User: What is the target?

Advisor: It is a cyclic nucleotide-binding protein from Desulfobacteraceae, possibly just one domain of it.

User: Here are the sequences. Where does the binder sit?

Target: MVTRDELRKNIILEYLTDEMLDELSIITIVIKAKKGTVIYTEGDSAQNVYMLKSGKVLLEQKISPTISVMVNSIDPGESFGWAFLLDKGSNALTATCNEDCEIYMINRDVVLDLMDKDQSLGFMMMKQLSAVLKRRLDQRTIQFLNSVKSHPDIKGLEEC

Starting binder: NDDGDISAEEMAEAVADLLESFVDAIMKASPGEAKDVAKEYEKRLDGLEKQFPKHKKIIRAGKRIFKVLLN

Folding the sequences together gives this model.
């Protein structure tokens, strides 16, 4: 069973109370996965949220059957797999272990039920999720704006 | 061009602002409200693409960023 101290190392859980962490500990599964393991695949239904304890996970977008582009990387203490919050609930990226990983996993429906029943926990996790989203957005926004500024004709920016 | 035309750079900034507004809205949302927030902002991006077909490449790039944020 995952301890409070181990759970608190995750950025999204850092400021939760001990009681909230106990609730999460009960529903958290520990998974060990070897390098190359696919955690979830682009287009599939988002089934779980994940938190990386050790290793590295790459989030990739498939360009062709044999080519993927890395969109983001997940380091220890970071969470991923939150796509179930969107209307369609489908993964937009494929998550793959880039080294041997230890991962905390929580089922989608179980975490949503917990967040609904313990609304203080729910609001705290949403607040921390927004901080993660803001960090991801800042990185993508800089790249996005620079691409537009550096290209004399935006119509030429498309990779066709 | 200021006569109702939006430059590529102005459109990119508007799209970036919309995505930041989405993240701010998520910060204030309950878990049950998050789907409604995501649906609203997806609708705004779709509407922006229909309103400004001249800038559809820029807007679609923003929609890709929006789509992948929760992974």
């Amino acid at each position: 069973m995952v301890t409070r101290d181990e759970l608190r190392k995750n950025i999204i859980l850092e400021y939760l109370t001990d009681e909230m962490l106990d609730e999460l500990s009960i529903i958290t599964i520990v998974i060990k996965a070897k390098k190359g393991t696919v955690i979830y695949t682009e287009g599939d239904s988002a089934q779980n949220v994940y938190m990386l304890k050790s290793g590295k996970v790459l989030l990739e977008q498939k360009i062709s059957p044999t080519i993927s582009v890395m969109v983001n990387s997940i380091d220890p203490g970071e969470s991923f797999g939150w796509a179930f919050l969107l209307d369609k609930g489908s993964n937009a990226l494929t998550a793959t272990c880039n080294e041997d990983c230890e991962i905390y996993m929580i089922n989608r429906d179980v975490v949503l039920d917990l967040m609904d029943k313990d609304q203080s926990l729910g609001f705290m996790m949403m607040k921390q999720l927004s901080a993660v989203l803001k960090r991801r957005l800042d990185q993508r926004t800089i790249q996005f704006l620079n691409s537009v500024k550096s290209h004399p004709d935006i119509k030429g920016l498309e990779e066709c | 061009n200021d006569d109702g035309d939006i430059s590529a750079e102005e459109m990119a900034e508007a799209v970036a602002d919309l995505l930041e507004s989405f993240v701010d809205a998520i910060m204030k949302a309950s878990p049950g409200e998050a789907k409604d927030v995501a649906k609203e902002y997806e609708k705004r991006l779709d509407g922006l693409e229909k309103q400004f077909p001249k800038h559809k490449k820029i807007i679609r790039a923003g929609k890709r960023i929006f789509k992948v944020l929760l992974n």

Advisor: This three-helix minibinder lies along the target's helical surface from M115 to I154, and its tail reaches the target's G81, A92 and L93. All structures are computed, and every verdict on binding is a prediction from the modeled interface, not a measurement.

User: What happens with the binder changes I26M, A38V and N71Q?

Advisor: Predicted binding is improved. M26 settles against the target's M126 and L133, which isoleucine only grazes, and V38 fills space beside the target's L85 and L86. Q71 keeps the tail's hydrogen bonds except the one to the target's Y40. Better nonpolar packing plausibly helps, though no change is isolated. All three carry forward.

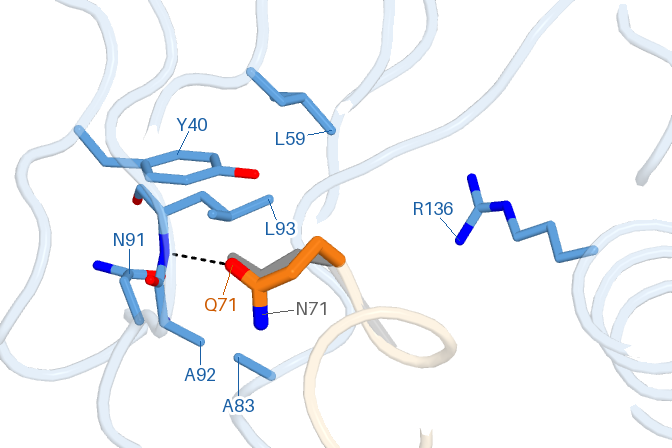
N71Q, old side chain gray and new orange, with target residues including Y40, A92 and L93 in blue. These views use one predicted model apiece and draw its polar contacts as dashes; a bond that most other predictions lack is treated as absent in the text.

User: What about A12F, K35R and R64Y?

Advisor: The design is far less likely to bind, by the model, and has no reliable placement. Phenylalanine may crowd the target's F144 and V148, while tyrosine may forfeit R64's hydrogen bonds to the target's Q61 and A92.

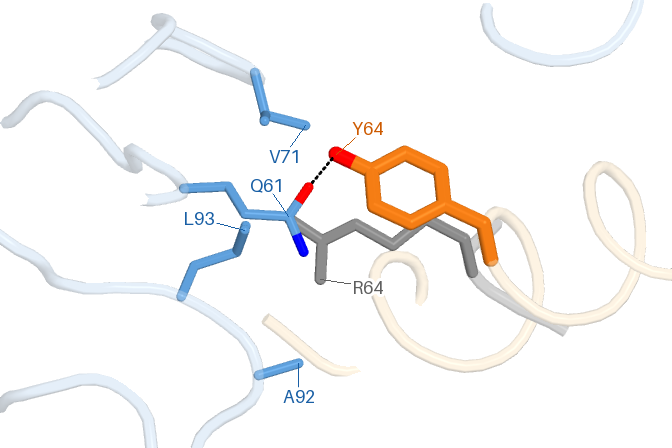
R64Y near the target's Q61, V71, A92 and L93.

User: And A8R, E13K and Q71R?

Advisor: Predicted binding is sharply reduced, leaving the pose uncertain. All three add positive charge, and arginine may not fit where Q71 bonds to the backbone of the target's A92 and L93.

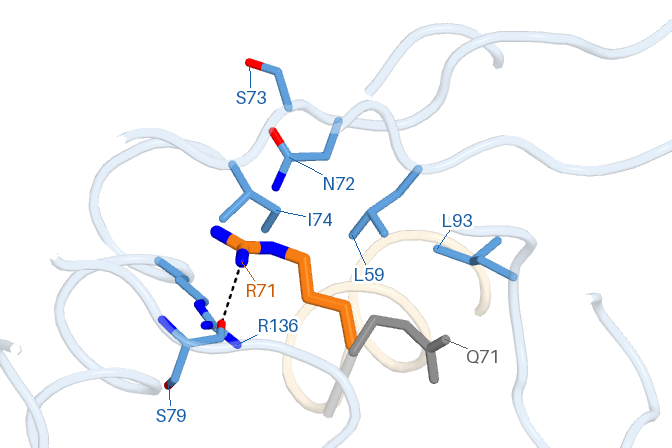
Q71R near the target's L59, L93 and R136.

User: How do A12P, V23A and I65F fare?

Advisor: They greatly underperform in silico, with no trustworthy pose. Proline could disrupt helix 1, alanine offers the target's L133 and K134 less surface, and phenylalanine may overfill I65's place against the target's R140 and F144.

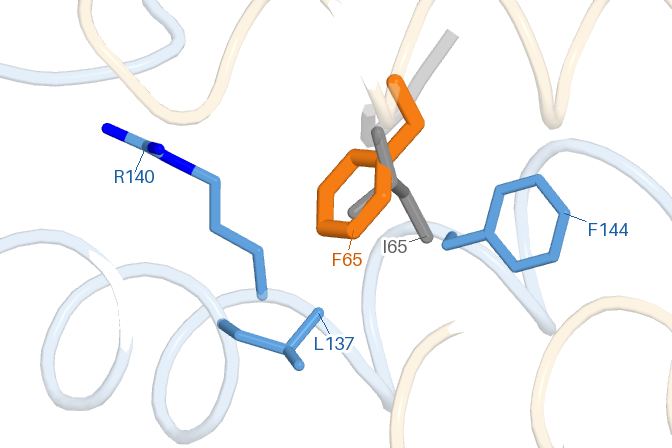
I65F beside the target's L137, R140 and F144.

User: What do A12T, K57W and K67V do?

Advisor: They make a much poorer predicted binder. T12 adds contact with the target's L145, V67 still meets its L86, and W57 finds no lasting partner. The binder's E9 loses the target's K149, but the contacts hardly explain so large a drop.

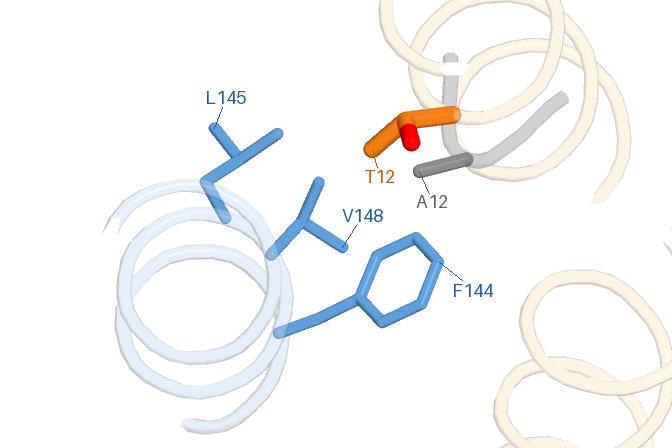
A12T beside the target's F144, L145 and V148.

User: And E9N, E13S and L19H?

Advisor: The result is far inferior by the score. N9 only brushes the target's K149, and R64 loses its bond to the target's Q61. H19 still meets the target's L137, but a polar ring probably suits that greasy neighbor poorly.

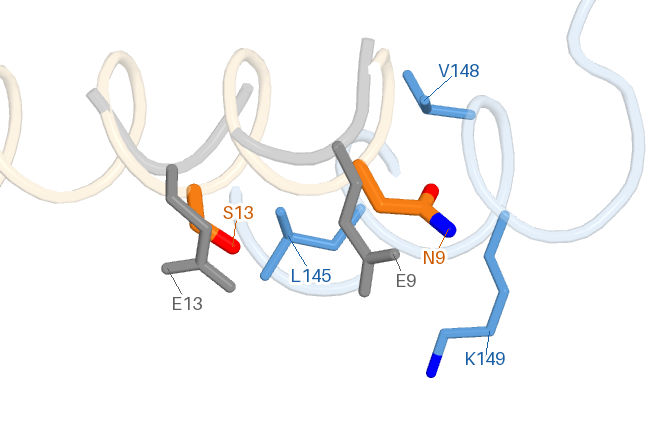
E9N and E13S near the target's L145, V148 and K149.

User: What about E9Q, A12G and F66I?

Advisor: Predicted binding is essentially unchanged, so the best design so far stays. Q9 lets go of the target's K149, G12 only skims its F144 and V148, and I66 loosens from its L86. These contacts appear to have some slack.

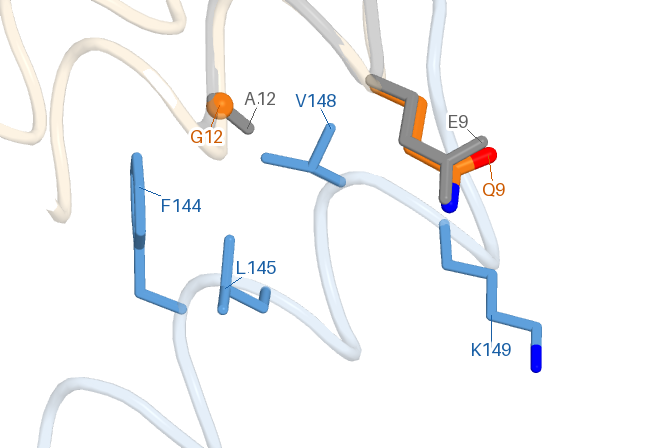
A12G and E9Q near the target's F144, V148 and K149.

User: How do L19M, F66W and L70A compare?

Advisor: Predicted binding is greatly reduced. M19 still meets the target's L137, but W66 only grazes its L86. A70 loses the target's L133 and a backbone bond to its A83. The binder's F22 and M26 also leave L133, suggesting a weakened hydrophobic cluster.

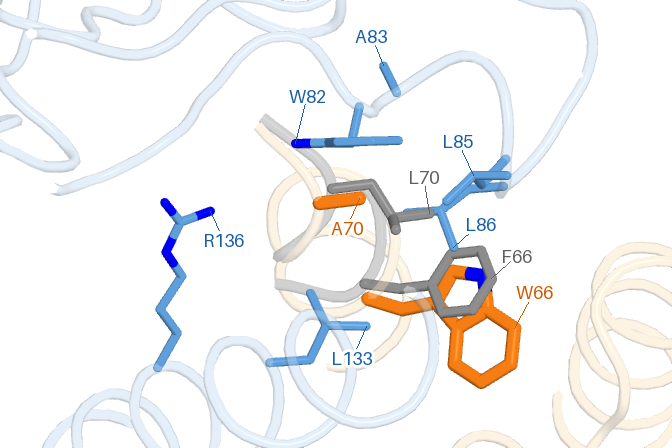
L70A and F66W near the target's W82, L86 and L133.

User: What follows from A8P, M26I and Q71N?

Advisor: This is a poorer predicted binder. P8 makes only glancing contact, and I26 still meets the target's M126 and L133. N71 regains the target's Y40 but loses hydrogen bonds to its A92 and L93. Two changes reverse earlier ones, hinting that M26 or Q71 helps, though the proline clouds the comparison.

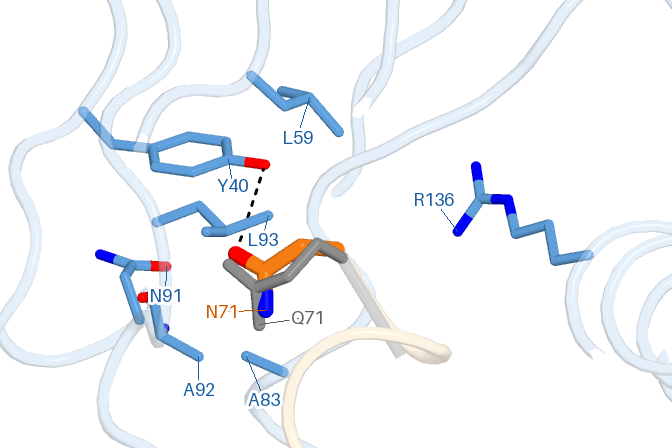
Q71N near the target's Y40, A92 and L93.

User: And F22W, S30T and K57M?

Advisor: The design underperforms in silico. M57 gains the target's I154 and E158, but T30 leaves its F123. W22 holds the target's L133 while M26 loses it, perhaps displaced by the larger ring.

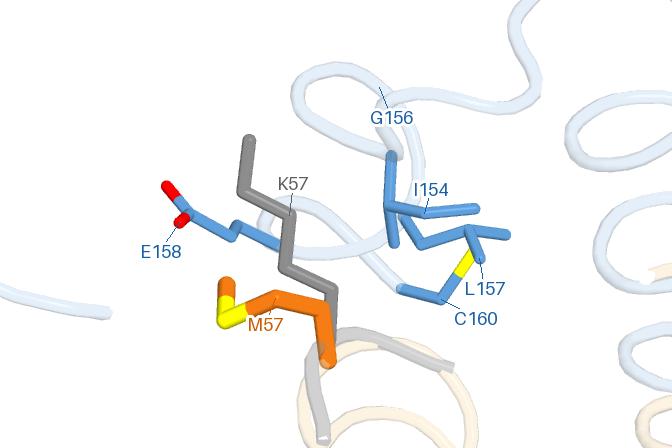
K57M near the target's I154, L157 and E158.

User: What about E9D, A12L and K57S?

Advisor: By the model, binding is much less likely, and no dependable pose emerges. Leucine may be too bulky for alanine's spot against the target's F144 and V148.

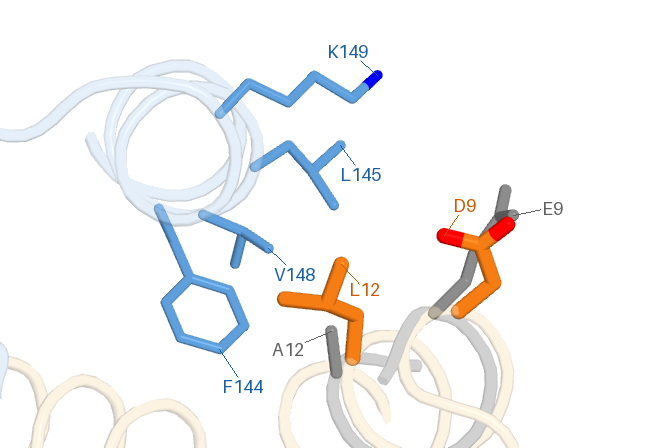
A12L and E9D near the target's F144, V148 and K149.

User: How does a step with V38I, H55R and K57M go?

Advisor: It is far inferior by the score. I38 keeps the target's L85 and L86, while R55 and M57 make no stable contact. The binder's K35 and E42 lose their links to the target's L85 and the backbone of its D87, so isoleucine may nudge helix 2 away.

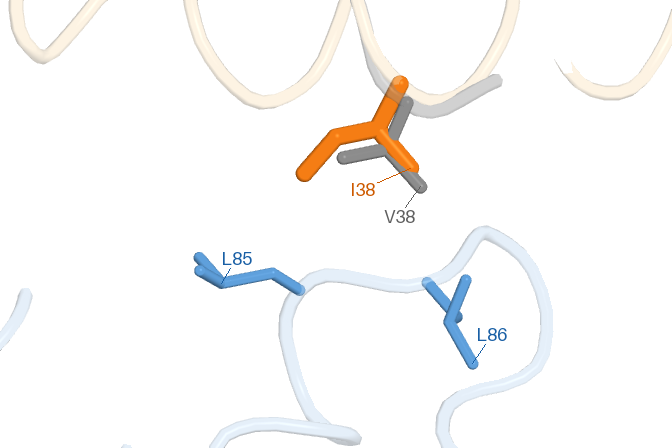
V38I beside the target's L85 and L86.

User: And I6A, A34L and L69F?

Advisor: Predicted binding is heavily reduced, and the binder's position is uncertain. A34 rests against the target's M126, and L69 against its R136 and L137. Either site may lack room for a larger side chain.

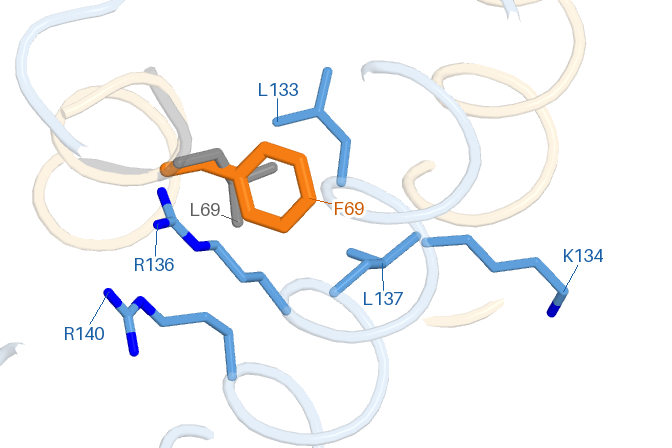
L69F near the target's L133, R136 and L137.

User: What do E9D, A12Q and E13D give?

Advisor: They give a far poorer predicted binder, although D9 forms a salt bridge with the target's K149. Q12 trades the target's F144 and V148 for its L145 and K149, and the binder's I58 also loses F144. Again, position 12 seems short of room.

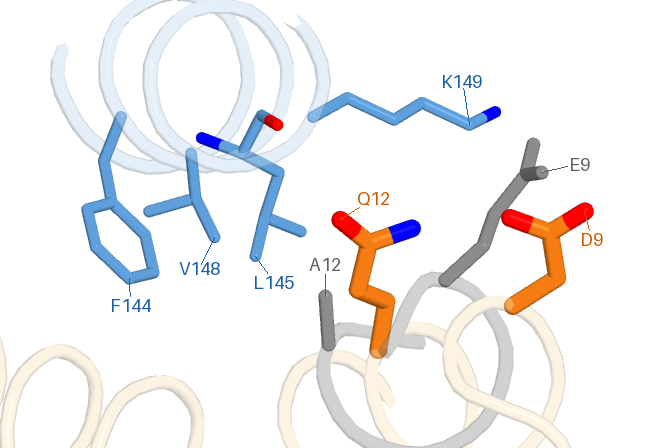
A12Q and E9D near the target's F144, L145 and K149.

User: What about A16Q, S30D and K54P?

Advisor: The design performs about the same in silico and is not kept. Q16 hydrogen-bonds to the target's T141, which alanine only brushes, while D30 leaves its F123 and P54 stays off the interface. Gains and losses may cancel.

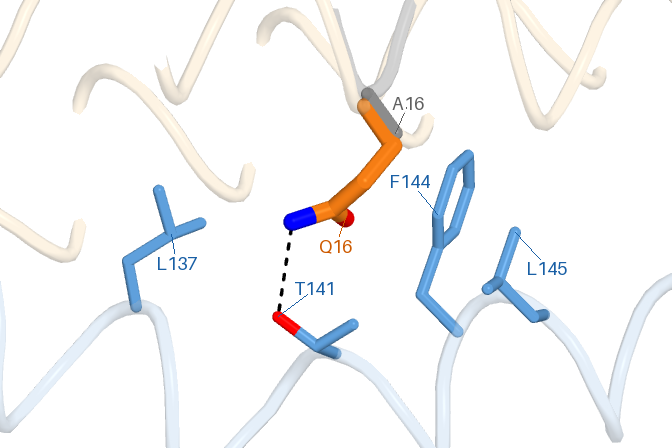
A16Q near the target's T141, F144 and L145.

User: And S7T, A16L and K67E?

Advisor: This is superior by the score and becomes the best design so far. L16 nestles against the target's T141, F144 and L145, filling space that alanine leaves open. T7 makes no lasting contact and E67 loosens from the target's L86, so leucine is the likeliest contributor, though it is not tested alone.

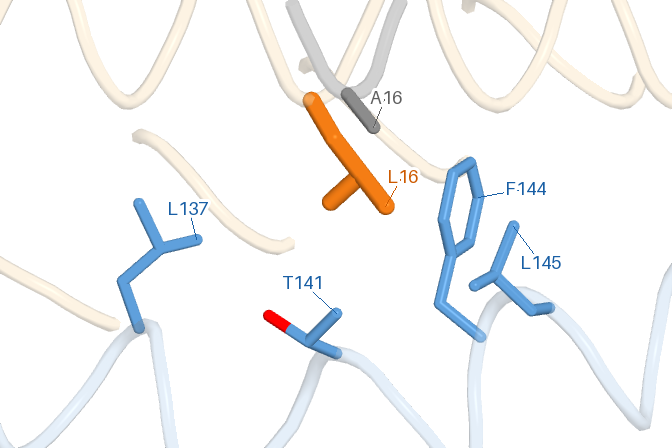
A16L near the target's T141, F144 and L145.

User: How do L19V, E42R and R64K fare?

Advisor: Predicted binding is strongly reduced. V19 still meets the target's L137, and R42 replaces charge repulsion at its D87 with a salt bridge, giving up a backbone bond. K64 loses arginine's hydrogen bonds to the target's Q61 and A92, and V15 leaves its F144. Those losses may outweigh the new pairing.

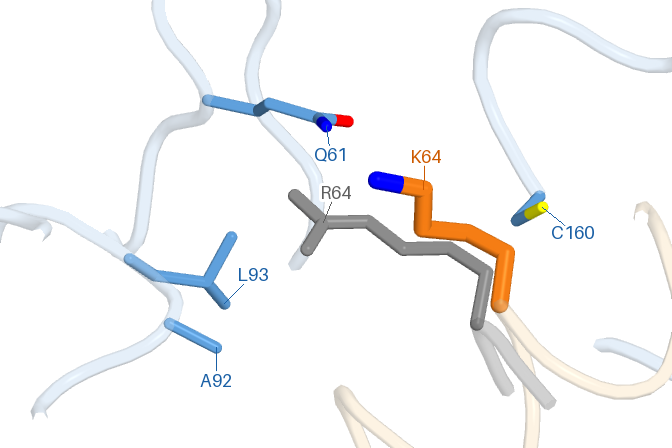
R64K near the target's Q61, A92 and L93.

User: Which design is best overall?

Advisor: The one carrying I26M, A38V, N71Q, S7T, A16L and K67E. Its predicted binding is greatly improved over the start, with a confidently modeled interface.

Its sequence is: NDDGDITAEEMAEAVLDLLESFVDAMMKASPGEAKDVVKEYEKRLDGLEKQFPKHKKIIRAGKRIFEVLLQ

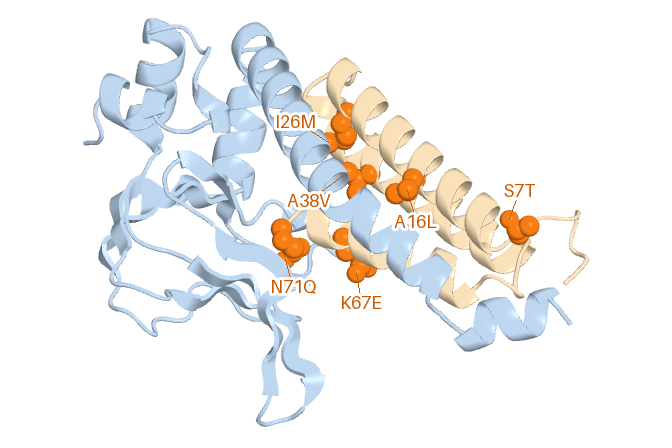
The final complex, target pale blue and binder pale orange, with side chains that differ from the start as orange spheres.

User: What does this target want from a binder?

Advisor: The predictions favor nonpolar side chains sized to their sites, though grouped changes leave individual roles uncertain. On the binder, that means L16 and I65 against the target's F144, L19 and L69 against its L137, F22, M26 and L70 around its L133, and V38 against its L85 and L86.

They also favor hydrogen bonding from R64 to the target's Q61 and A92, and from the tail, ending in Q71, to the target's backbone at G81, W82, A83, A92 and L93.

Binder position 12 seems to need alanine or glycine, since every design with anything larger there is a much poorer predicted binder. The predictions also discourage extra bulk at 34, 65 and 69, trimming L70, and trading packing or hydrogen bonds for a new salt bridge.